User: A phenylalanine lies on a strand at the binding site of this target, a bacterial pleckstrin homology domain-containing protein. How does the starting minibinder meet it?

Target: MNCIAVLPYYKVQREVKGLAQEILQSDRSMILYSDKIVTKYRQFNITEVFDMSFRRMGNEGGFFYLHTSTGVYPYMVNIDPKPFIQTFRTMTTQKLT

Starting binder: SAFRIRGRLSDGELREAARELRRLVREYERTGDAAVLEEAKRLEKGLIRAAFRIMRSPRHAELRQELREALIDFLERAYPELMIAPD

The two are predicted to dock like this:
Amino acid sequence: MNCIAVLPYYKVQREVKGLAQEILQSDRSMILYSDKIVTKYRQFNITEVFDMSFRRMGNEGGFFYLHTSTGVYPYMVNIDPKPFIQTFRTMTTQKLT
Amino acid sequence: SAFRIRGRLSDGELREAARELRRLVREYERTGDAAVLEEAKRLEKGLIRAAFRIMRSPRHAELRQELREALIDFLERAYPELMIAPD
């Protein structure tokens, strides 16, 4: 099973140490396969994913959204996800381009 | 009385459902009423199912955008923690 496309996304967490707070950023990957989309903690069967969309914030990044049968899942991205979205749309057998 | 979605909806009915979802979200923001949030959650689930074919179609671009905006607005207000730490 080969990776078809990869979208980097990131997670921001607050960590409290005594009276201080620290902002931590973790780099993650969303991987598109022919039958699924895999993230750090979730896997979506491709038939559960209805659409993808992007809201730009600033020059390059913003919020990427997976629209699924269980709801909308947001991911923070710092690159333009349009190539990933277009690959998904081209790949799906239901002609959703 | 609750807005309920049953079966397949026309384009106009989908728009009305999206507008109702946004109304419930604004009402929840104003009041903090848990019953309003639960009604919004039920409508969101029904709307996703009813919009299935439109969300996957290259046609209906304006309706798809309206549906996406309503669903994202709901997400941001009902589950604000997901906007910071998805997964």
């Amino acid at each position: 099973m080969n990776c078809i496309a990869v979208l980097p996304y990131y997670k921001v967490q607050r960590e409290v140490k005594g009276l201080a707070q620290e902002i931590l950023q973790s780099d993650r990957s969303m991987i598109l396969y022919s039958d699924k989309i895999v993230t750090k903690y979730r896997q979506f069967n491709i038939t559960e994913v209805f659409d993808m969309s992007f809201r730009r914030m600033g020059n390059e990044g913003g919020f990427f959204y997976l629209h699924t049968s269980t709801g909308v899942y947001p991911y923070m991205v710092n690159i333009d996800p349009k190539p990933f979205i277009q690959t998904f749309r081209t790949m799906t057998t239901q002609k959703l381009t | 009385s609750a807005f309920r979605i049953r079966g397949r909806l026309s384009d106009g009915e989908l728009r009305e459902a999206a507008r109702e979802l946004r109304r419930l979200v604004r009402e929840y923001e104003r009041t903090g009423d848990a019953a309003v949030l639960e009604e919004a959650k039920r409508l969101e689930k029904g709307l996703i199912r009813a919009a299935f074919r439109i969300m996957r179609s290259p046609r209906h671009a304006e309706l798809r955008q309206e549906l996406r905006e309503a669903l994202i607005d709901f997400l941001e207000r009902a589950y604000p923690e997901l906007m910071i730490a998805p997964d």

Reply: That residue, the target's F50, is covered by the binder's I48, F52 and R56. The binder's third helix lies across target Y65 and H67, and its tail reaches target Y9 and Y41. All structures and binding outcomes here are computed, not measured.

User: What happens with R to M at position 56, S to I at 57 and I to W at 84 in the binder?

Reply: This mutant is predicted to impair binding. Loop residue R56 hydrogen-bonds to the backbone of target V49, which a methionine side chain cannot replicate. S57 has no steady partner, and I84 only grazes the target. The mutant cannot be placed reliably, so its contacts are unknown, and the starting design remains the incumbent.

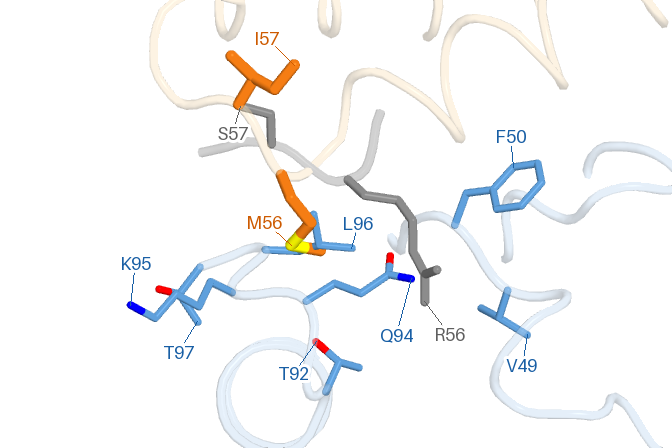
R to M at position 56 and S to I at 57, overlaid on the earlier pose, with old side chains gray, new ones orange and target residues, including V49 and F50, blue. Throughout, dashed lines are the polar contacts of just the one model drawn; some don't hold up in repeat predictions, and the text doesn't count them.

User: And I to L at position 72 with E to Y at 76?

Reply: The modelled interface deteriorates. In the third helix, I72 rests on target Y65 and H67, while E76 forms a salt bridge with target R55. Tyrosine lacks the charge for that pairing, a plausible cost, though no dependable pose confirms it.

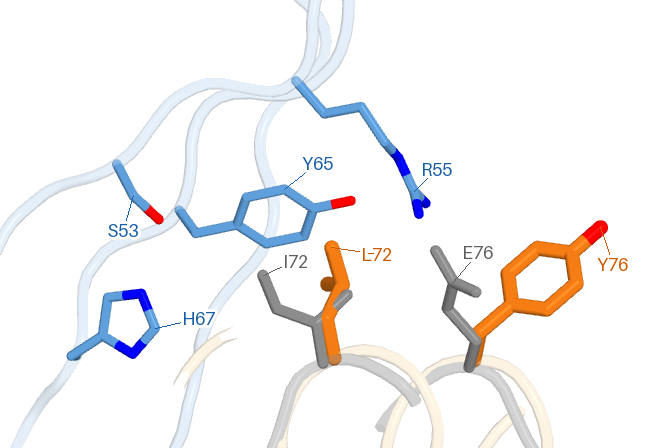
I to L at position 72 and E to Y at 76, overlaid near target R55, Y65 and H67.

User: What about L to F at position 71 and D to A at 87?

Reply: Predicted binding is essentially unchanged, so neither swap is kept. F71 packs against target V72, which leucine only brushes. At the binder's tip, alanine gives up D87's hydrogen bonds to target Y9 and T39. A gain may offset a loss, or both may matter little here.

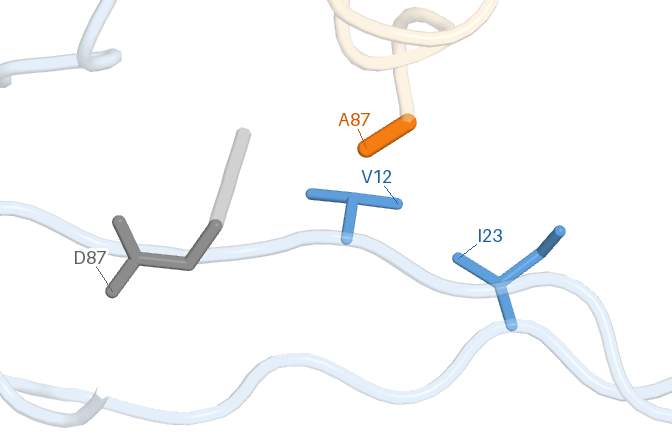
D to A at position 87, with the old binder laid onto the new pose near target V12 and I23.

User: How does F to W at position 52 fare with R to Y at 56?

Reply: The pair is expected to impair binding. Both original residues lean on target F50, and bulkier rings might crowd it, but the mutant's placement is too uncertain to tell.

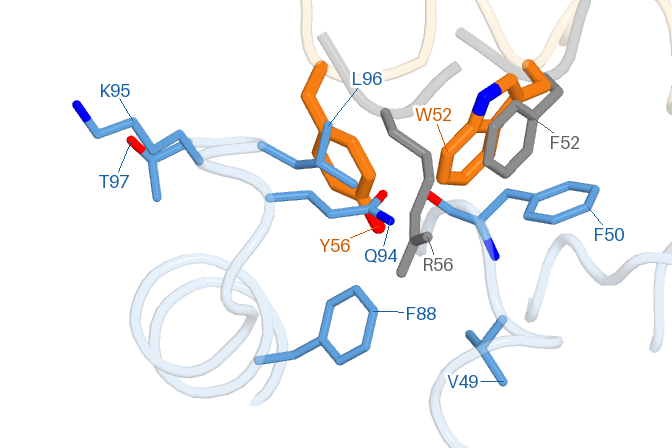
F to W at position 52 and R to Y at 56, superimposed near target V49, F50 and L96.

User: What of I to Q at position 48 and I to V at 84?

Reply: The modelled interface deteriorates, leaving no clear binding arrangement. I48, in the second helix, sits against target F50 and S69. Polar glutamine probably makes a poorer cover for that ring, although the valine could contribute too.

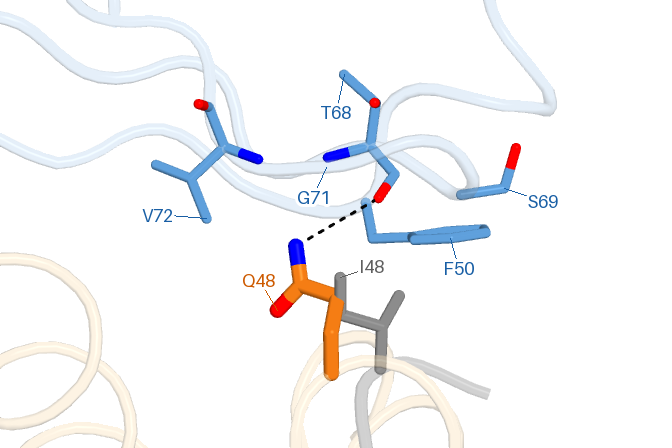
I to Q at position 48, beside target F50 and S69.

User: And R to W at position 56 with M to I at 83?

Reply: These swaps are predicted to impair binding. M83, in the fourth helix, lies among target F63, Y65 and P74. Branched isoleucine may fit those rings less well than flexible methionine, but R56 changes too, and the new contacts are unresolved.

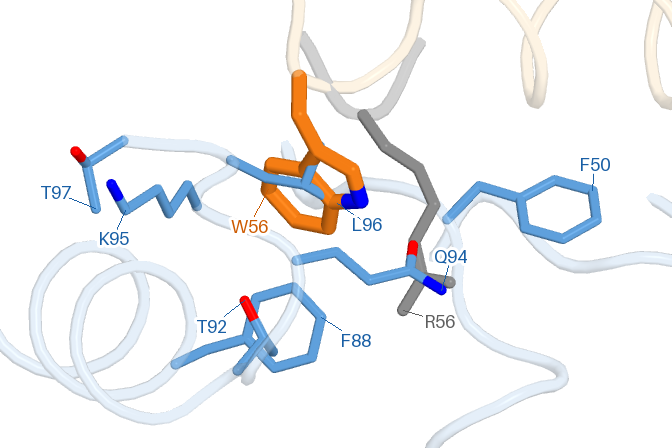
R to W at position 56, overlaid near target F50, T92 and L96.

User: Suppose the swaps are R to Y at position 56, E to Y at 76 and L to W at 82?

Reply: Modelled binding suffers, and no trustworthy pose emerges. The mutant replaces the side chains that bond to target V49 and R55 and enlarges one resting on target P74. Any of these could be responsible.

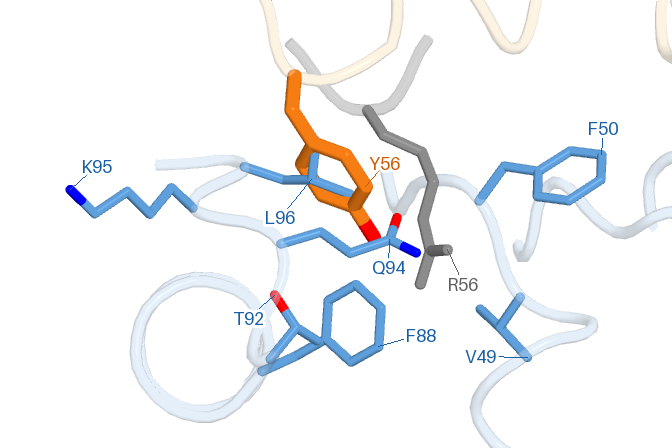
R to Y at position 56, laid onto the earlier pose by target V49, F50 and T92.

User: What follows from E to P at position 76 and I to K at 84?

Reply: The modelled interface deteriorates. Proline removes the charge facing target R55 and may distort the third helix, while lysine puts a charge near the target's nonpolar V12 and M76. Both explanations are inferences, since the complex is poorly defined.

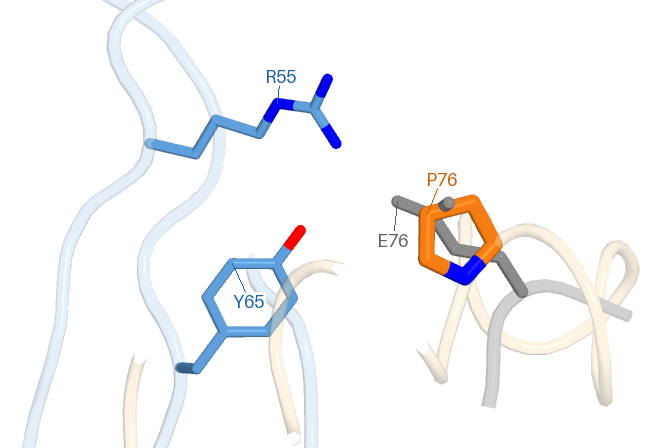
E to P at position 76, beside target R55 and Y65.

User: And R to Y at position 56 with L to Y at 75?

Reply: This is predicted to impair binding, so the starting design stays. L75 nestles among target Y65, V72 and P74, where tyrosine may be too large. The mutant's position is uncertain, and that swap cannot be separated from the loss of R56.

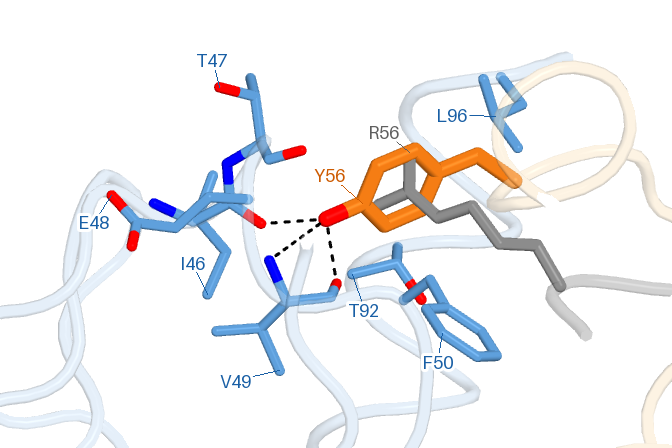
R to Y at position 56, with target E48, V49 and F50.

User: How about E to R at position 44, P to F at 58 and I to Y at 84?

Reply: The modelled interface improves greatly, and this mutant becomes the incumbent. Where E44 only skims target G71, the longer R44 hydrogen-bonds to the backbone of target T70. F58 reaches target T93 from a loop position that had no steady partner. Y84 lays its ring against target F63 and M76, and the backbones of Y84 and A85 bond to target K11, as that of D87 does to target R42. The swaps seem to secure loosely engaged edges, though none can be credited alone.

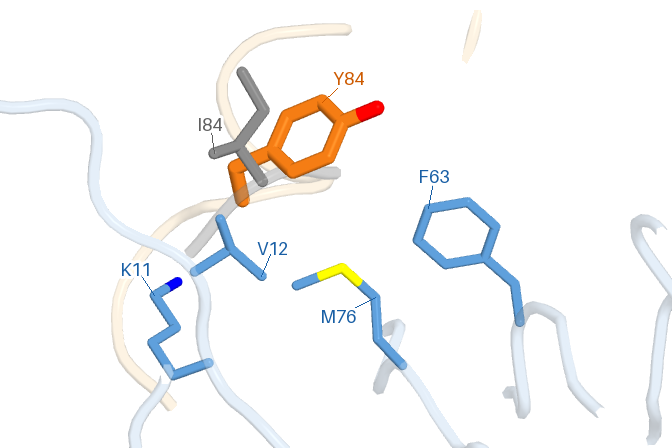
I to Y at position 84, among target K11, V12, F63 and M76.

User: From there, what do I to W at position 48, I to G at 72 and D to P at 87 do?

Reply: They are predicted to impair binding severely, with no settled pose. Tryptophan may crowd target F50, and glycine removes the side chain covering target Y65 and H67. Proline cannot reproduce D87's hydrogen bonds or its salt bridge, in this incumbent, with target R28.

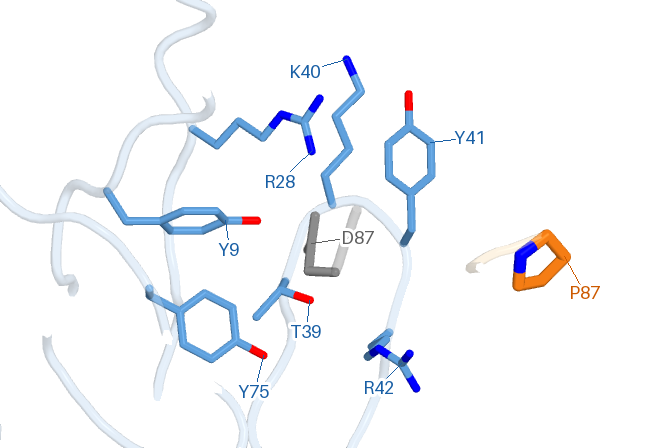
D to P at position 87, overlaid near target Y9, R28, T39 and R42.

User: And L to F at position 71 with P to A at 86?

Reply: The modelled interface deteriorates sharply, and the binder's placement becomes unreliable. The old contacts don't explain it: L71 merely brushes target V72, and P86 target K11. Proline's rigidity may help hold the tail in shape.

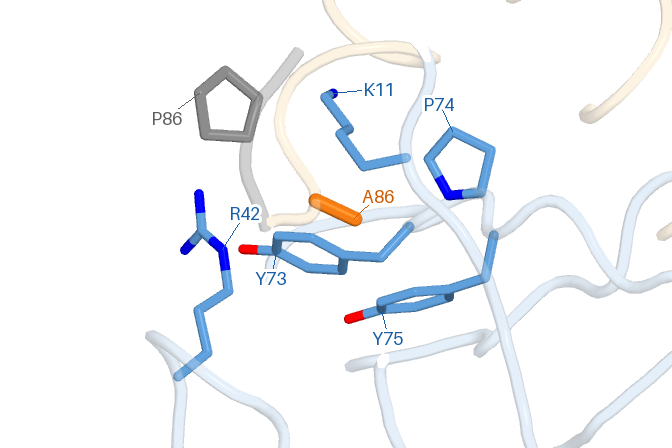
P to A at position 86, superimposed near target K11, P74 and Y75.

User: What if L to Y at position 82 joins L to F at 71 and P to A at 86?

Reply: Predicted binding is again far below the incumbent's, without a credible pose. L82 has only glancing contact with target P74, and a larger ring there does not rescue the other swaps.

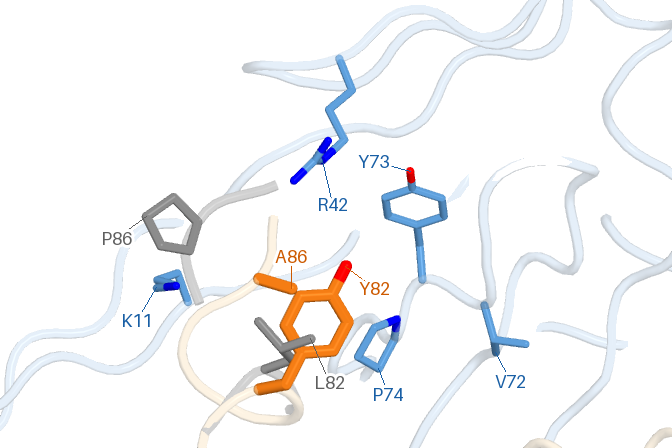
P to A at position 86 and L to Y at 82, near target K11, Y73 and P74.

User: How do I to V at position 72, M to F at 83 and Y to K at 84 fare?

Reply: The modelled interface deteriorates badly. The shorter V72 keeps target Y65 but loses H67. F83 retains methionine's partners, whereas K84 holds none of tyrosine's. The bonds from A85 to target K11 and from D87 to target Y9 also vanish, suggesting a loosened tail.

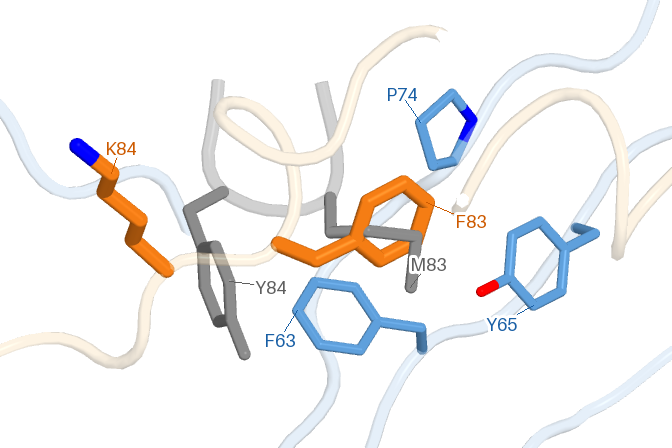
M to F at position 83 and Y to K at 84, with the old binder overlaid, near target F63, Y65 and P74.

User: And R to L at position 56, I to W at 72 and Y to D at 84?

Reply: These are expected to impair binding heavily. The new contacts are unknown, but tryptophan may be too bulky against target Y65 and H67, and aspartate seems ill suited to target F63 and M76. The swap at 56 also alters a contact with target F50.

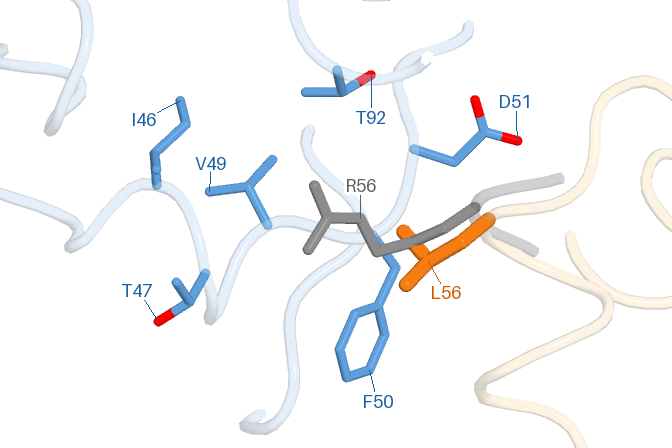
R to L at position 56, overlaid near target V49, F50 and T92.

User: What about R to N at position 56 with L to F at 71?

Reply: The pair is predicted to improve binding greatly, making a new incumbent. R56 rests on target F50, whereas the smaller N56 sits lightly by target R89, T92 and T93. F71 and the binder's A51 now meet target F50, and F52 spreads onto target E48 and V49. Closer enclosure of that ring apparently outweighs Y84's lost contacts with target K11 and M76. Earlier mutants carrying F71 show no gain, so any benefit probably depends on its companions.

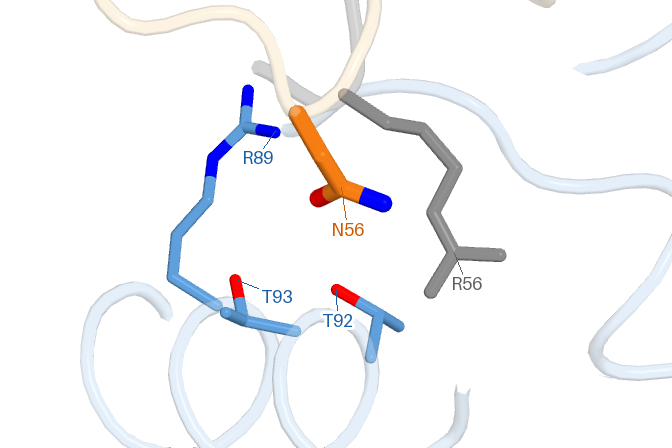
R to N at position 56, with the old binder laid onto the new pose beside target R89, T92 and T93.

User: What comes of F to M at position 52 and R to Q at 68?

Reply: The modelled interface deteriorates markedly. M52 keeps target F50 but loses E48, V49 and S69. Q68 still hydrogen-bonds to target D51, yet cannot form arginine's salt bridge. The binder's R64 takes up that pairing, evidently without making up for the combined losses.

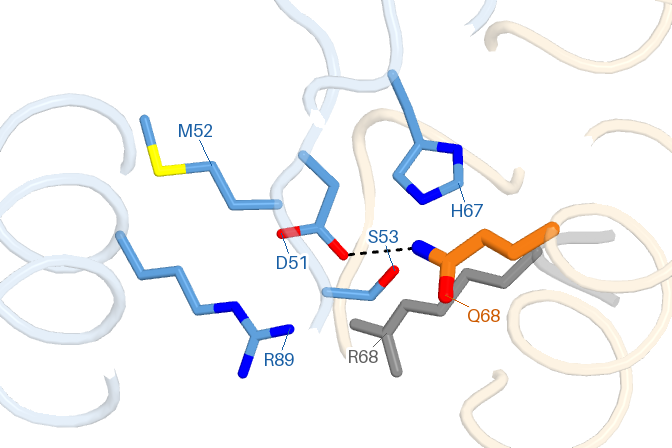
R to Q at position 68, near target D51, S53 and H67.

User: And R to L at position 44, F to D at 71 and A to Y at 85?

Reply: They are predicted to impair binding severely, so the incumbent stands. Leucine cannot make R44's bond to target T70, and aspartate puts a charge where F71 meets target F50. A85 bonds to target K11 through its backbone, so tyrosine's effect is unclear, especially without a reliable pose.

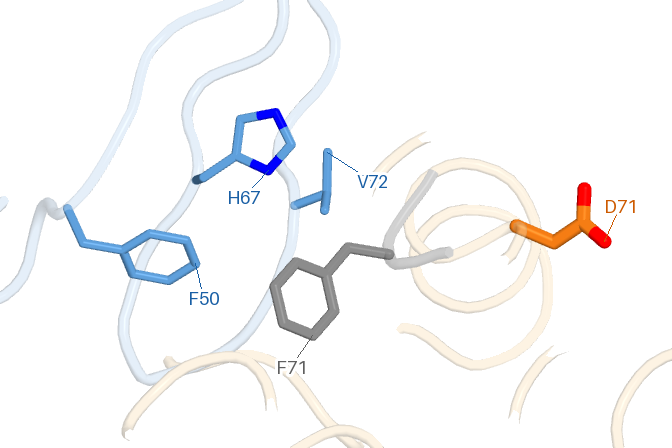
F to D at position 71, overlaid near target F50, H67 and V72.

User: Which design comes out best overall?

Reply: The one with E to R at position 44, R to N at 56, P to F at 58, L to F at 71 and I to Y at 84. Its interface is confidently modelled, and its predicted binding is far better than the starting design's.

Final binder: SAFRIRGRLSDGELREAARELRRLVREYERTGDAAVLEEAKRLRKGLIRAAFRIMNSFRHAELRQELREAFIDFLERAYPELMYAPD

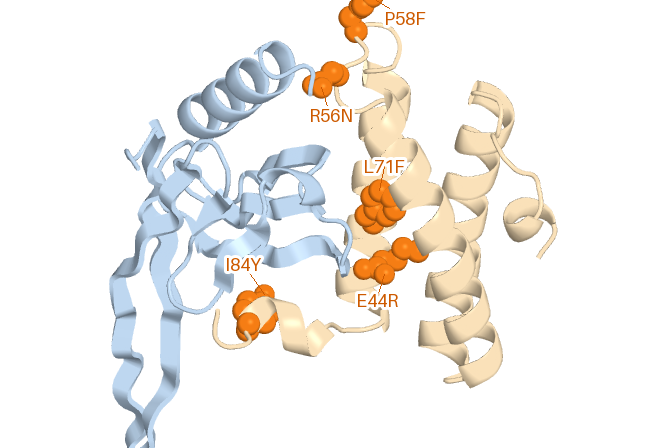
The whole final complex, with the target pale blue, the binder pale orange and side chains that differ from the start as orange spheres.

User: So what does this target want from a binder?

Reply: The predictions favor a nonpolar enclosure for target F50, built from the binder's I48, A51, F52, M55 and F71, with a small polar residue nearby at 56. Medium-sized hydrophobic side chains at 72, 75 and 83 cover the target's F63, Y65, H67 and P74, joined by an aromatic ring at 84. Around them, R68 and E76 pair with target D51 and R55, R44 reaches the backbone of target T70, and the tail hydrogen-bonds through A85 and D87.

The predictions disfavor mutants that put polar residues at 48 or 71, large rings at 56, or a charge at 84, and those that remove the salt bridges at 68 or 76 or replace P86. Since every mutant combines swaps, these preferences for individual positions remain inferences.